The starting design is a 93-residue helical minibinder that rests its first two helices against glutamate mutase sigma subunit 1 from Haloarcula marismortui.

Target sequence: MTGKYMPRTVILGVIGSDAHVVGITILEQALSAAGFEVINLGVQTAQDEFVSAAKSHDAEAVLVSSLYGHARQDCEGLHDELDDAGLDVLTYVGGNLAVGQSDFEETQATFRQMGFDRVFDAETDPEEAIEMLREDLQLTTTEAEQIRVDG

Starting design: MMSSPEQRRLMLKLLNNVYQEGAKLVRRAKEEGADAAEVRDLKQALKEDVQEFLDLVRGIKDPALRAFIFRKFDEVAGDLEELLRQLQELIDQ

A model of the two together, with the target as the first chain:
């Protein structure tokens, strides 16, 4: 029973050449308030930095942000790198992900085919992403509330 | 909903991160000789972060907190403008 609410660790970062910092700062604060241990890699994060951080911190999830519109190109190959590192982690991606006139369903399919577990648009509230993260990690309402109280 | 002390901490963290990350990117661009297109993208990202920060401040419901955070922004506004000026100088080279 001791340690049953150990913090779950998530990796955050803005992938590729993107330098927008406000969104991931807000998400980091929301995740910390919900009781997660957050490793924020900042902006202009390379794929190998995500993989290395996930491995060294025993992360449960990798959350990728991209507002530049190059997300498909920047994210290609990430799941191969995670697999090569022996990692079995949740992966989320959010931001300005669409290319051209593609709708959100097409965008979701593209990133799901790369291996992402969840795909969000730029208008998604952090609490929605956190709710999905609790669901995907199979946290109960009581466990999720207890994690949050520490934040 | 977020309490006023929690909202104050977040807003100050946002302001600090916008400046600190912006300053680091400007230093890297100067030292590594970033091309003009890359510098234009950095400048645009910094401008969009500042605008998003100000939009969040305008959305603060507690008027005293809103005024406090605007004053904190005003204290660093000149430094932010200097970062943007330095990025423009790199574009013009």
């Amino acid at each position: 029973m001791t340690g049953k609410y150990m913090p779950r660790t998530v990796i955050l970062g803005v992938i590729g050449s993107d330098a927008h910092v406000v969104g991931i700062t807000i998400l980091e604060q929301a995740l910390s308030a919900a009781g997660f241990e957050v490793i924020n890699l900042g902006v202009q994060t390379a794929q190998d930095e995500f993989v290395s951080a996930a491995k060294s911190h025993d992360a449960e999830a990798v959350l990728v942000s991209s507002l530049y519109g190059h997300a498909r190109q920047d994210c290609e190959g990430l799941h191969d790198e995670l697999d090569d590192a022996g990692l079995d982690v949740l992966t989320y991606v959010g931001g300005n992900l669409a290319v051209g006139q593609s709708d959100f369903e097409e965008t979701q399919a593209t990133f799901r085919q790369m291996g992402f577990d969840r795909v969000f648009d730029a208008e998604t509230d952090p609490e929605e992403a956190i709710e999905m993260l609790r669901e995907d990690l199979q946290l109960t309402t009581t466990e999720a509330e207890q994690i949050r109280v520490d934040g | 909903m977020m309490s006023s002390p929690e909202q104050r901490r977040l807003m100050l963290k946002l302001l600090n991160n916008v400046y600190q990350e912006g300053a680091k990117l400007v230093r890297r661009a100067k030292e590594e000789g970033a091309d003009a297109a890359e510098v234009r993208d950095l400048k645009q990202a910094l401008k969009e972060d500042v605008q998003e920060f100000l939009d969040l401040v305008r959305g603060i419901k507690d008027p005293a907190l809103r005024a406090f955070i605007f004053r904190k922004f005003d204290e660093v506004a000149g430094d932010l403008e200097e970062l943007l000026r330095q990025l423009q100088e790199l574009i013009d080279q």

Binder helix 1 runs along the target's helical residues V22, T25, I26, E28 and Q29 and reaches its loop residues V43 and Q44. Helix 2 faces the target loop carrying A19, H20 and V21, and also meets target Y68. Every structure and outcome here is computed, and none comes from an experiment. Each trial alters the parent, the best design so far; residues belong to the binder unless marked as the target's.

Trial 1. What follows from E to Y at position 21 and D to M at position 49? E21 touches target V21, while D49 lies against target H20 and hydrogen bonds to the backbone of target V21 and V22.

Result: Predicted affinity decreases sharply. Y21 reaches target I24, N40, G42 and V43, but M49 loses the backbone bonds and the binder shifts. Either the bulky ring or the lost polar anchor could be responsible.

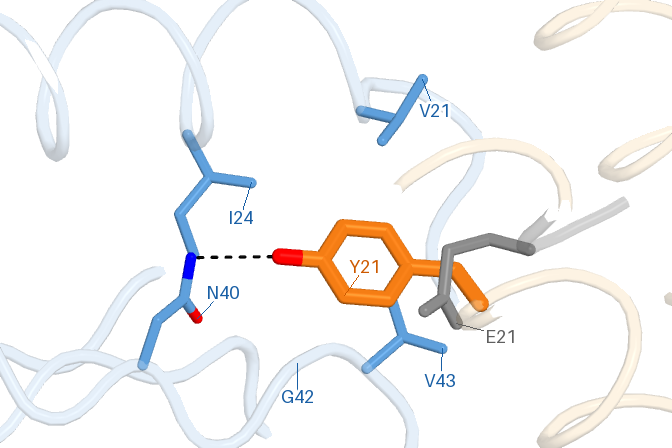
E to Y at position 21 near target V21, N40 and V43, with the old side chain gray, the new orange and target residues blue. These views use one predicted model apiece and draw its polar contacts as dashes; the description keeps to bonds found in a majority of the models.

Trial 2. What about E to A at position 21 with K to Q at position 24? E21 rests on target V21, and K24 has no lasting contact.

Result: Predicted affinity increases, and this becomes the parent. A21 touches target V21 and V43, while Q24 hydrogen bonds to the target's Q44 and V43 backbone. Alanine plausibly suits the valines better than a charge does, though the amide may contribute too.

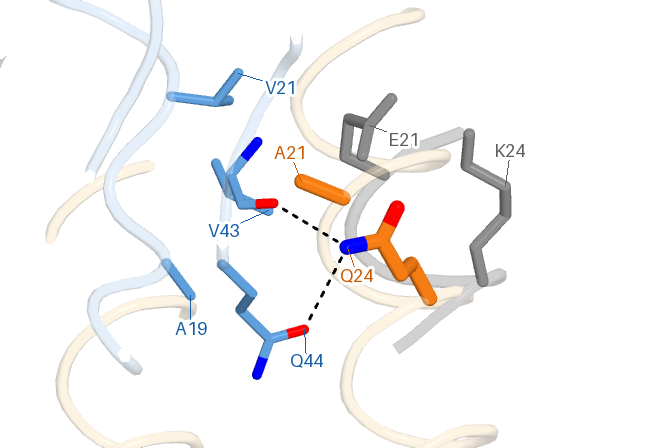
E to A at position 21 and K to Q at position 24, with target V21, V43 and Q44.

Trial 3. How do L to I at position 14 and N to R at position 17 fare? L14 covers target V22, T25 and I26; N17 touches target V21 and hydrogen bonds to target T25.

Result: The variant probably comes out behind in the prediction. I14 keeps leucine's contacts, and R17 trades its hydrogen bond for a salt bridge with target E28. Q24 loses its bonds, which may outweigh that gain.

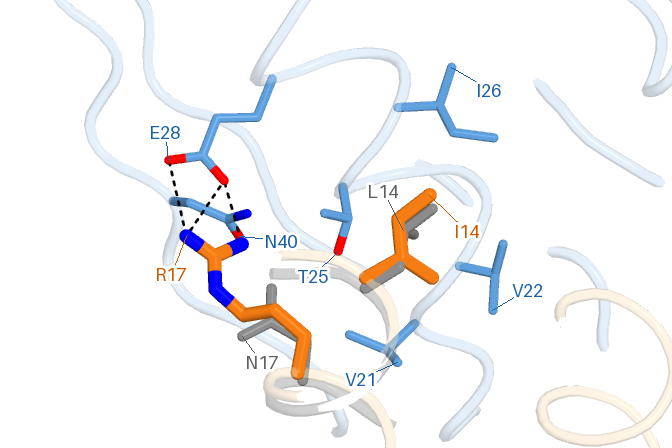
L to I at position 14 and N to R at position 17, with target V22, T25, I26 and E28.

Trial 4. And L to I at position 14 with D to N at position 49? L14 sits on target V22, T25 and I26; D49 touches target H20 through V22, bonding to that loop's backbone.

Result: The pair is predicted to be beneficial and is carried forward. I14 touches the same residues, and N49 hydrogen bonds to the backbone of target A19 and V21. An amide can both donate and accept hydrogen bonds, which may suit this loop.

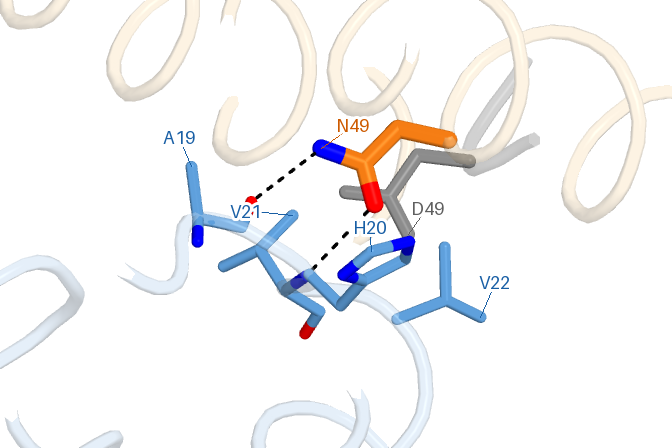
D to N at position 49, with target A19 through V22.

Trial 5. What happens with I to S at position 14 and R to S at position 28? I14 lies on target V22, T25 and I26, and R28 bonds to the backbone of target Q44.

Result: The modelled interaction gets much weaker. The binder cannot be placed reliably, so its new contacts are unknown. Serine is presumably too small and polar to cover the hydrophobic patch, too short to replace arginine, or both.

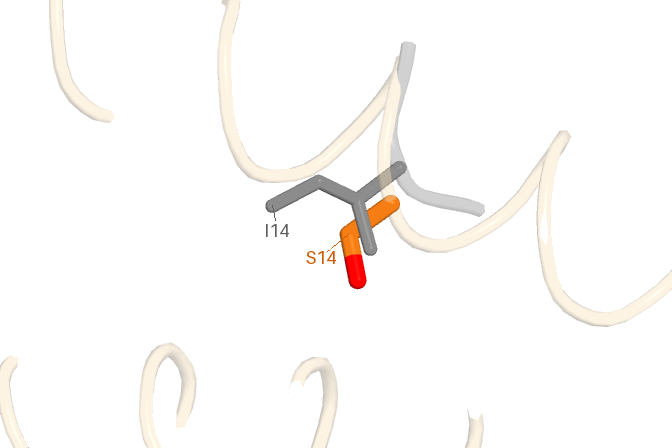
I to S at position 14, with the old binder laid onto the new pose.

Trial 6. What do K to H at position 13 and E to Q at position 48 do? K13 touches target T25 and forms a salt bridge with target E28; E48 hydrogen bonds to target H20.

Result: Predicted affinity decreases slightly. Q48 keeps the hydrogen bond and H13 still meets target T25, leaving the lost salt bridge as a likely cost.

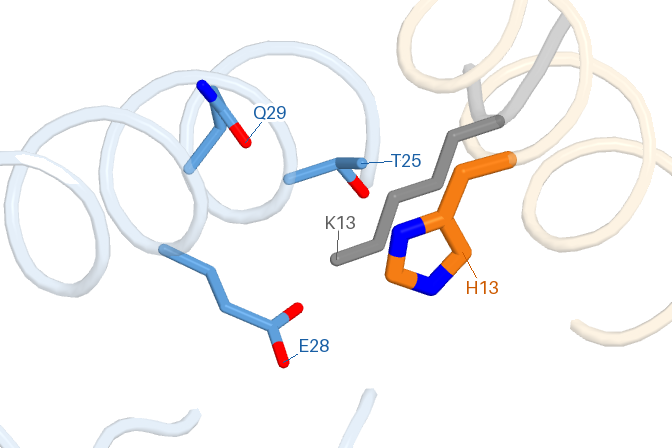
K to H at position 13, with target T25, E28 and Q29.

Trial 7. What of E to D at position 48 and E to Q at position 52? E48 bonds to target H20, and E52 leans on target V22.

Result: The substitutions are predicted to be neutral, and the parent stays. Both new residues keep their partners, suggesting some freedom in length at 48 and charge at 52.

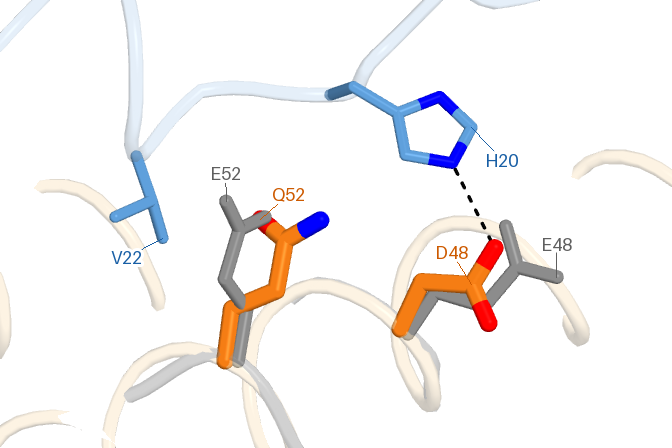
E to D at position 48 and E to Q at position 52, with target H20 and V22.

Trial 8. How about A to N at position 45 and N to V at position 49? A45 grazes target A19, H20 and Y68; N49 bonds to the backbone of target A19 and V21.

Result: This is expected to be a slightly weaker binder. V49 touches target H20 but loses the backbone bonds. N45 bonds to the target's H20 and A19 backbone, perhaps partly compensating.

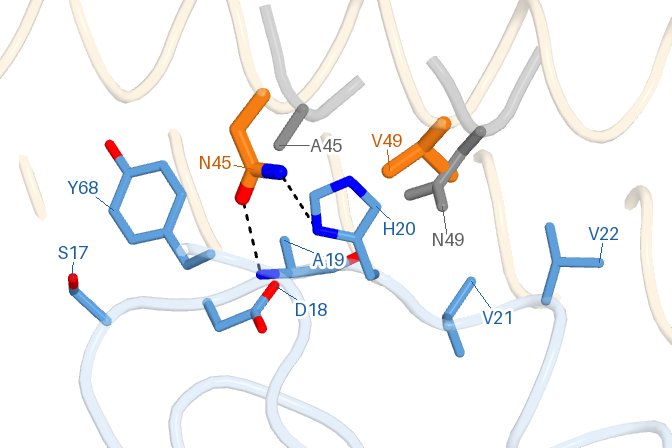
A to N at position 45 and N to V at position 49, with target A19, H20, V21 and Y68.

Trial 9. What comes of K to R at position 30 with E to D at position 48? K30 has no regular target partner, while E48 bonds to target H20.

Result: Predicted affinity is about unchanged, and neither substitution is kept. R30 stays off the interface and D48 preserves the bond, so a shorter acid seems sufficient.

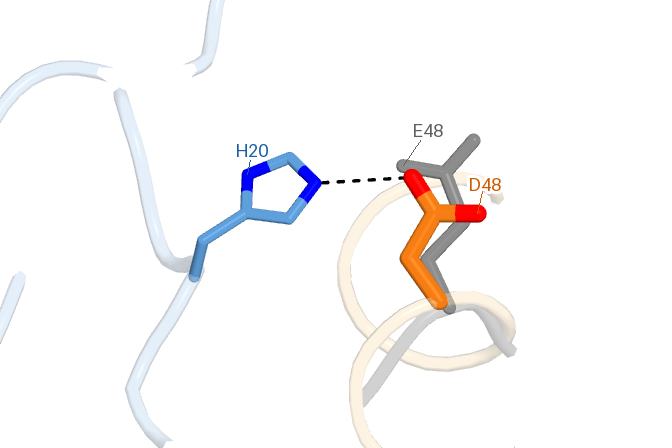
E to D at position 48, with target H20.

Trial 10. Where do L to N at position 42 and N to W at position 49 lead? L42 brushes target S17, Q44 and Y68; N49 bonds to the backbone of target A19 and V21.

Result: The variant comes out far behind in the prediction. N42 bonds to target S17. W49 keeps the bond to target A19 but not to target V21, and several helix 1 contacts disappear. The large ring may crowd the loop, though N42 could share the blame.

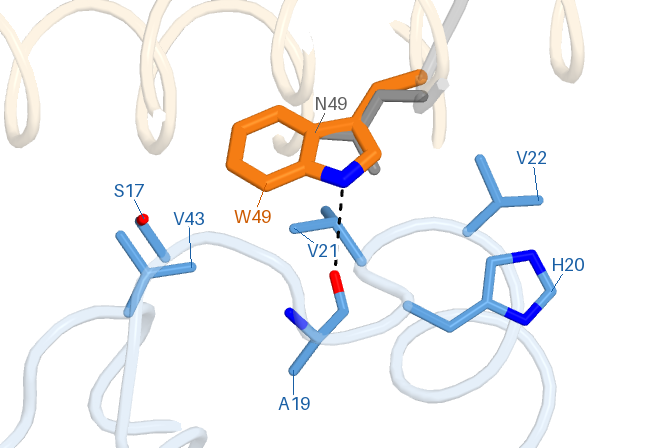
N to W at position 49, with target S17, A19, H20 and V21.

Trial 11. What follows from K to H at position 13 and Q to H at position 24? K13 pairs with target E28, and Q24 bonds to target V43 and Q44.

Result: The modelled interaction gets weaker. H13 lacks the salt bridge, and H24 bonds to target Q44 but no longer to the target V43 backbone. Either loss could contribute.

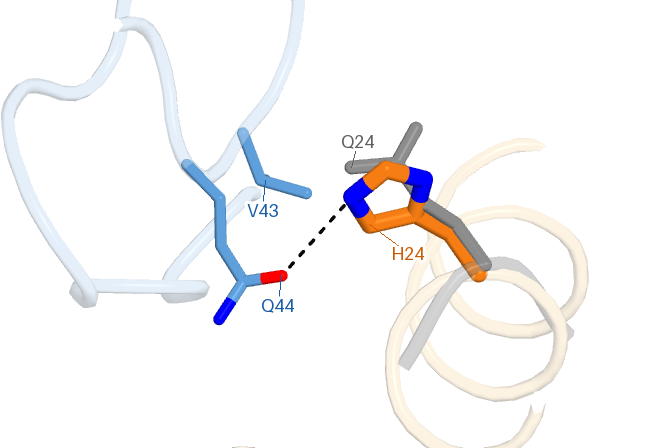
Q to H at position 24, with target V43 and Q44.

Trial 12. What about E to M at position 48 and E to M at position 52? E48 bonds to target H20, and E52 touches target V22.

Result: Together they are predicted to be deleterious. M52 keeps its contact, while M48 lies against target H20 and Y68 without a hydrogen bond. That histidine appears to prefer a polar partner.

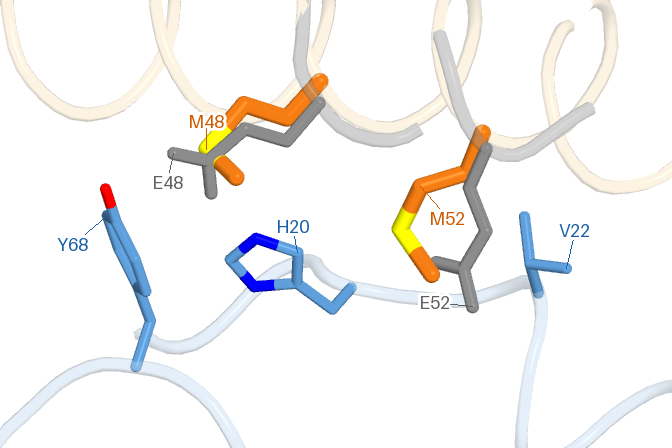
E to M at positions 48 and 52, with target H20, V22 and Y68.

Trial 13. How do V to I at position 18 and N to D at position 49 compare with the parent? V18 skims target V21 and V22; N49 bonds to the backbone of target A19 and V21.

Result: Predicted affinity decreases. I18 meets target V22, while D49 loses the bond to target A19. A charged carboxylate cannot donate a hydrogen bond, which may explain the decline.

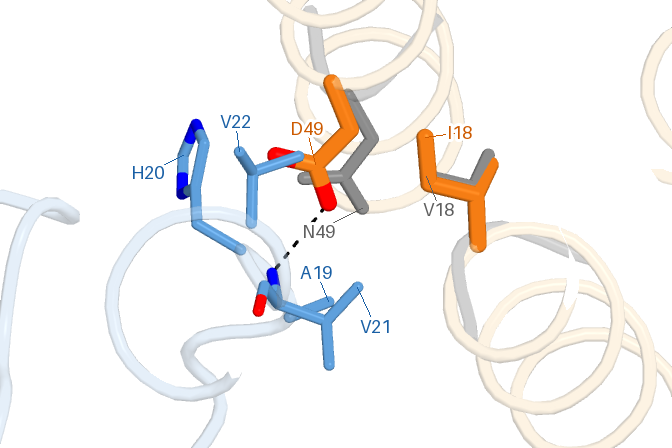
V to I at position 18 and N to D at position 49, with target A19 through V22.

Trial 14. And V to I at position 18 with E to Q at position 52? V18 only just reaches target V21 and V22, and E52 rests on the latter.

Result: The prediction is about level, so the parent stands. I18 settles against both valines and Q52 keeps its contact. Isoleucine seems tolerated, pointing to D49 as the likelier liability in trial 13.

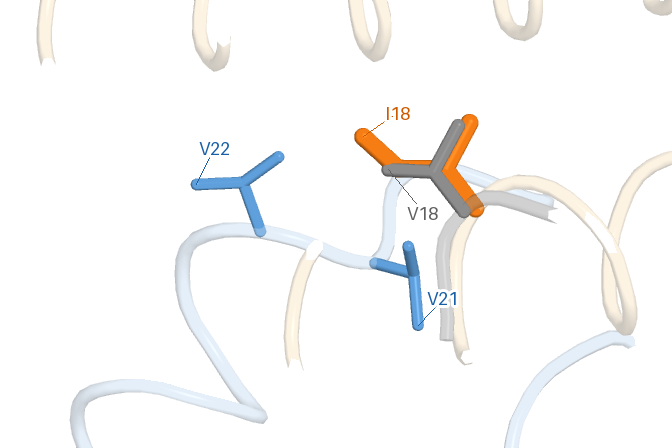
V to I at position 18, with target V21 and V22.

Trial 15. What happens with Q to I at position 24 and R to F at position 28? Q24 bonds to target V43 and Q44, and R28 to the target Q44 backbone.

Result: A much weaker binder is expected. I24 touches target V43 and F28 hardly reaches target Q44. Neither side chain can hydrogen bond, which probably leaves this loop poorly held.

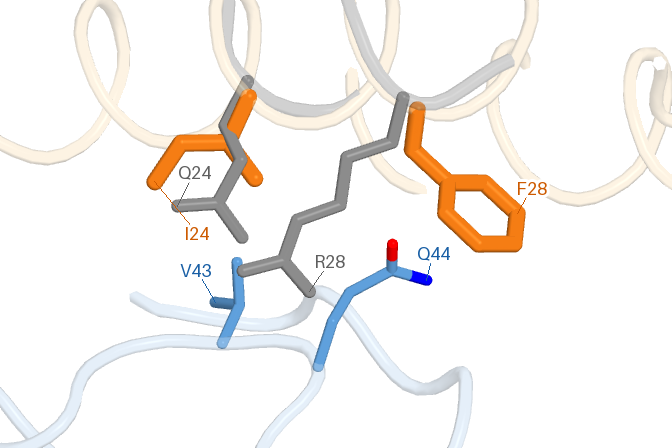
Q to I at position 24 and R to F at position 28, with target V43 and Q44.

Trial 16. What do L to A at position 25 and E to Q at position 52 bring? L25 presses against target A19 and Q44, and E52 against target V22.

Result: The modelled interaction gets stronger, making this the parent. A25 merely grazes target Q44 and Q52 keeps its contact, while E38 and D41 gain hydrogen bonds to target S17 and H70, respectively. Since earlier pairs containing Q52 are neutral, the smaller residue at 25 is the likelier cause, perhaps letting helix 2 settle closer.

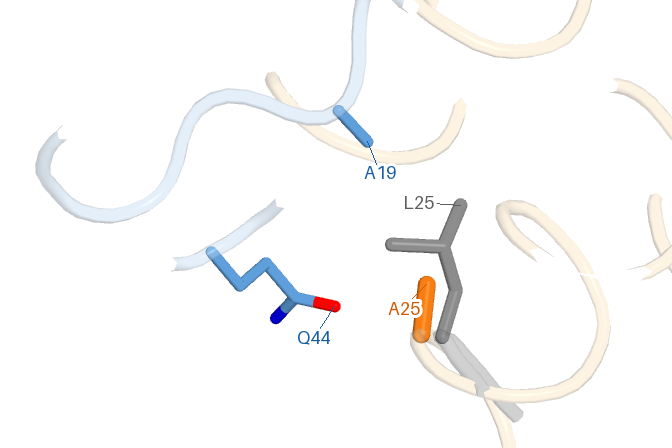
L to A at position 25, with target A19 and Q44.

Trial 17. What of V to I at position 50 and L to M at position 90? Neither V50, in helix 2, nor L90, in helix 3, consistently touches the target.

Result: The pair is predicted to be neutral and is not kept. Both new side chains remain off the interface, presumably why little changes.

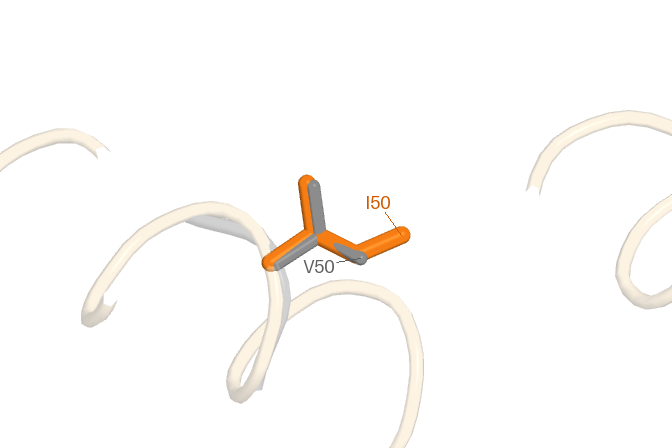
V to I at position 50 of the binder.

Trial 18. How do Q to H at position 24 and Q to M at position 52 fare? Q24 bonds to target V43 and Q44, and Q52 touches target V22.

Result: Predicted affinity holds roughly steady, and the parent remains. M52 keeps its contact, but H24 only brushes its partners. The contacts do not explain why losing those bonds costs so little.

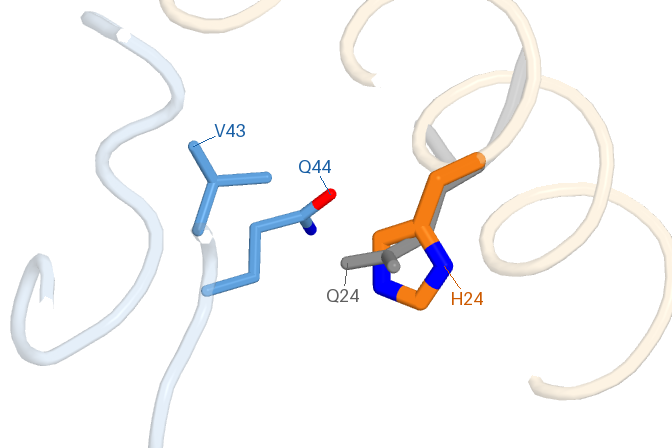
Q to H at position 24, with target V43 and Q44.

Trial 19. What about E to H at position 6 and A to H at position 25? E6 has no stable target contact, and A25 lightly touches target Q44.

Result: The pair is predicted to be strongly deleterious. H6 finds no steady partner, H25 skims target A19 and Q44, Q24 loses its bonds and A21 leaves target V43. Bulk at 25 may displace this stretch of helix, although the substitutions are not separated.

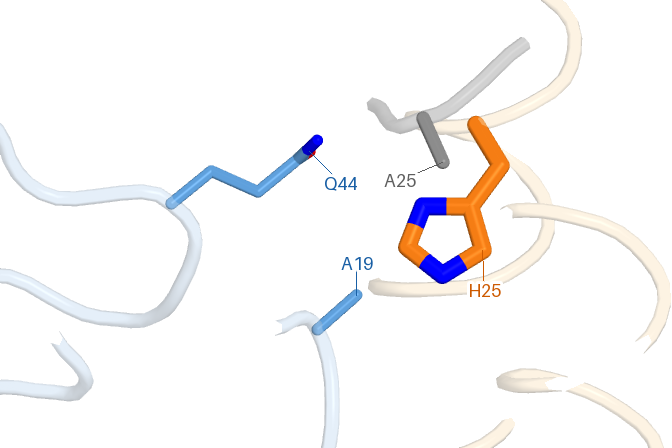
A to H at position 25, with target A19 and Q44.

The best design is that of trial 16, which comes out far ahead of the start in the prediction and carries I14, A21, Q24, A25, N49 and Q52.

Its sequence: MMSSPEQRRLMLKILNNVYQAGAQAVRRAKEEGADAAEVRDLKQALKENVQQFLDLVRGIKDPALRAFIFRKFDEVAGDLEELLRQLQELIDQ

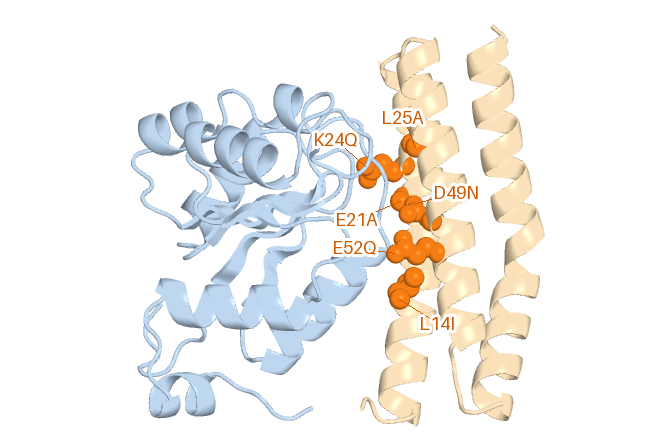
The final complex, with the target pale blue, the binder pale orange and side chains that differ from the start as orange spheres.

What, then, does this target want? Because substitutions come in pairs, each preference is an inference. On helix 1, the predictions favor a hydrophobic residue at 14 over target V22, T25 and I26, lysine at 13 for target E28, and probably asparagine at 17 for target T25. They favor small residues at 21 and 25, with polar ones at 24 and 28 facing target V43 and Q44, though histidine can stand in for Q24 in at least one setting.

On helix 2, they favor asparagine at 49 for the backbone of target A19 and V21, and a hydrogen-bonding residue at 48 for target H20, while position 52 accepts E, Q or M. They disfavor designs with rings at 21, 25 or 49, serines at both 14 and 28, or hydrophobic replacements for the polar pair at 24 and 28.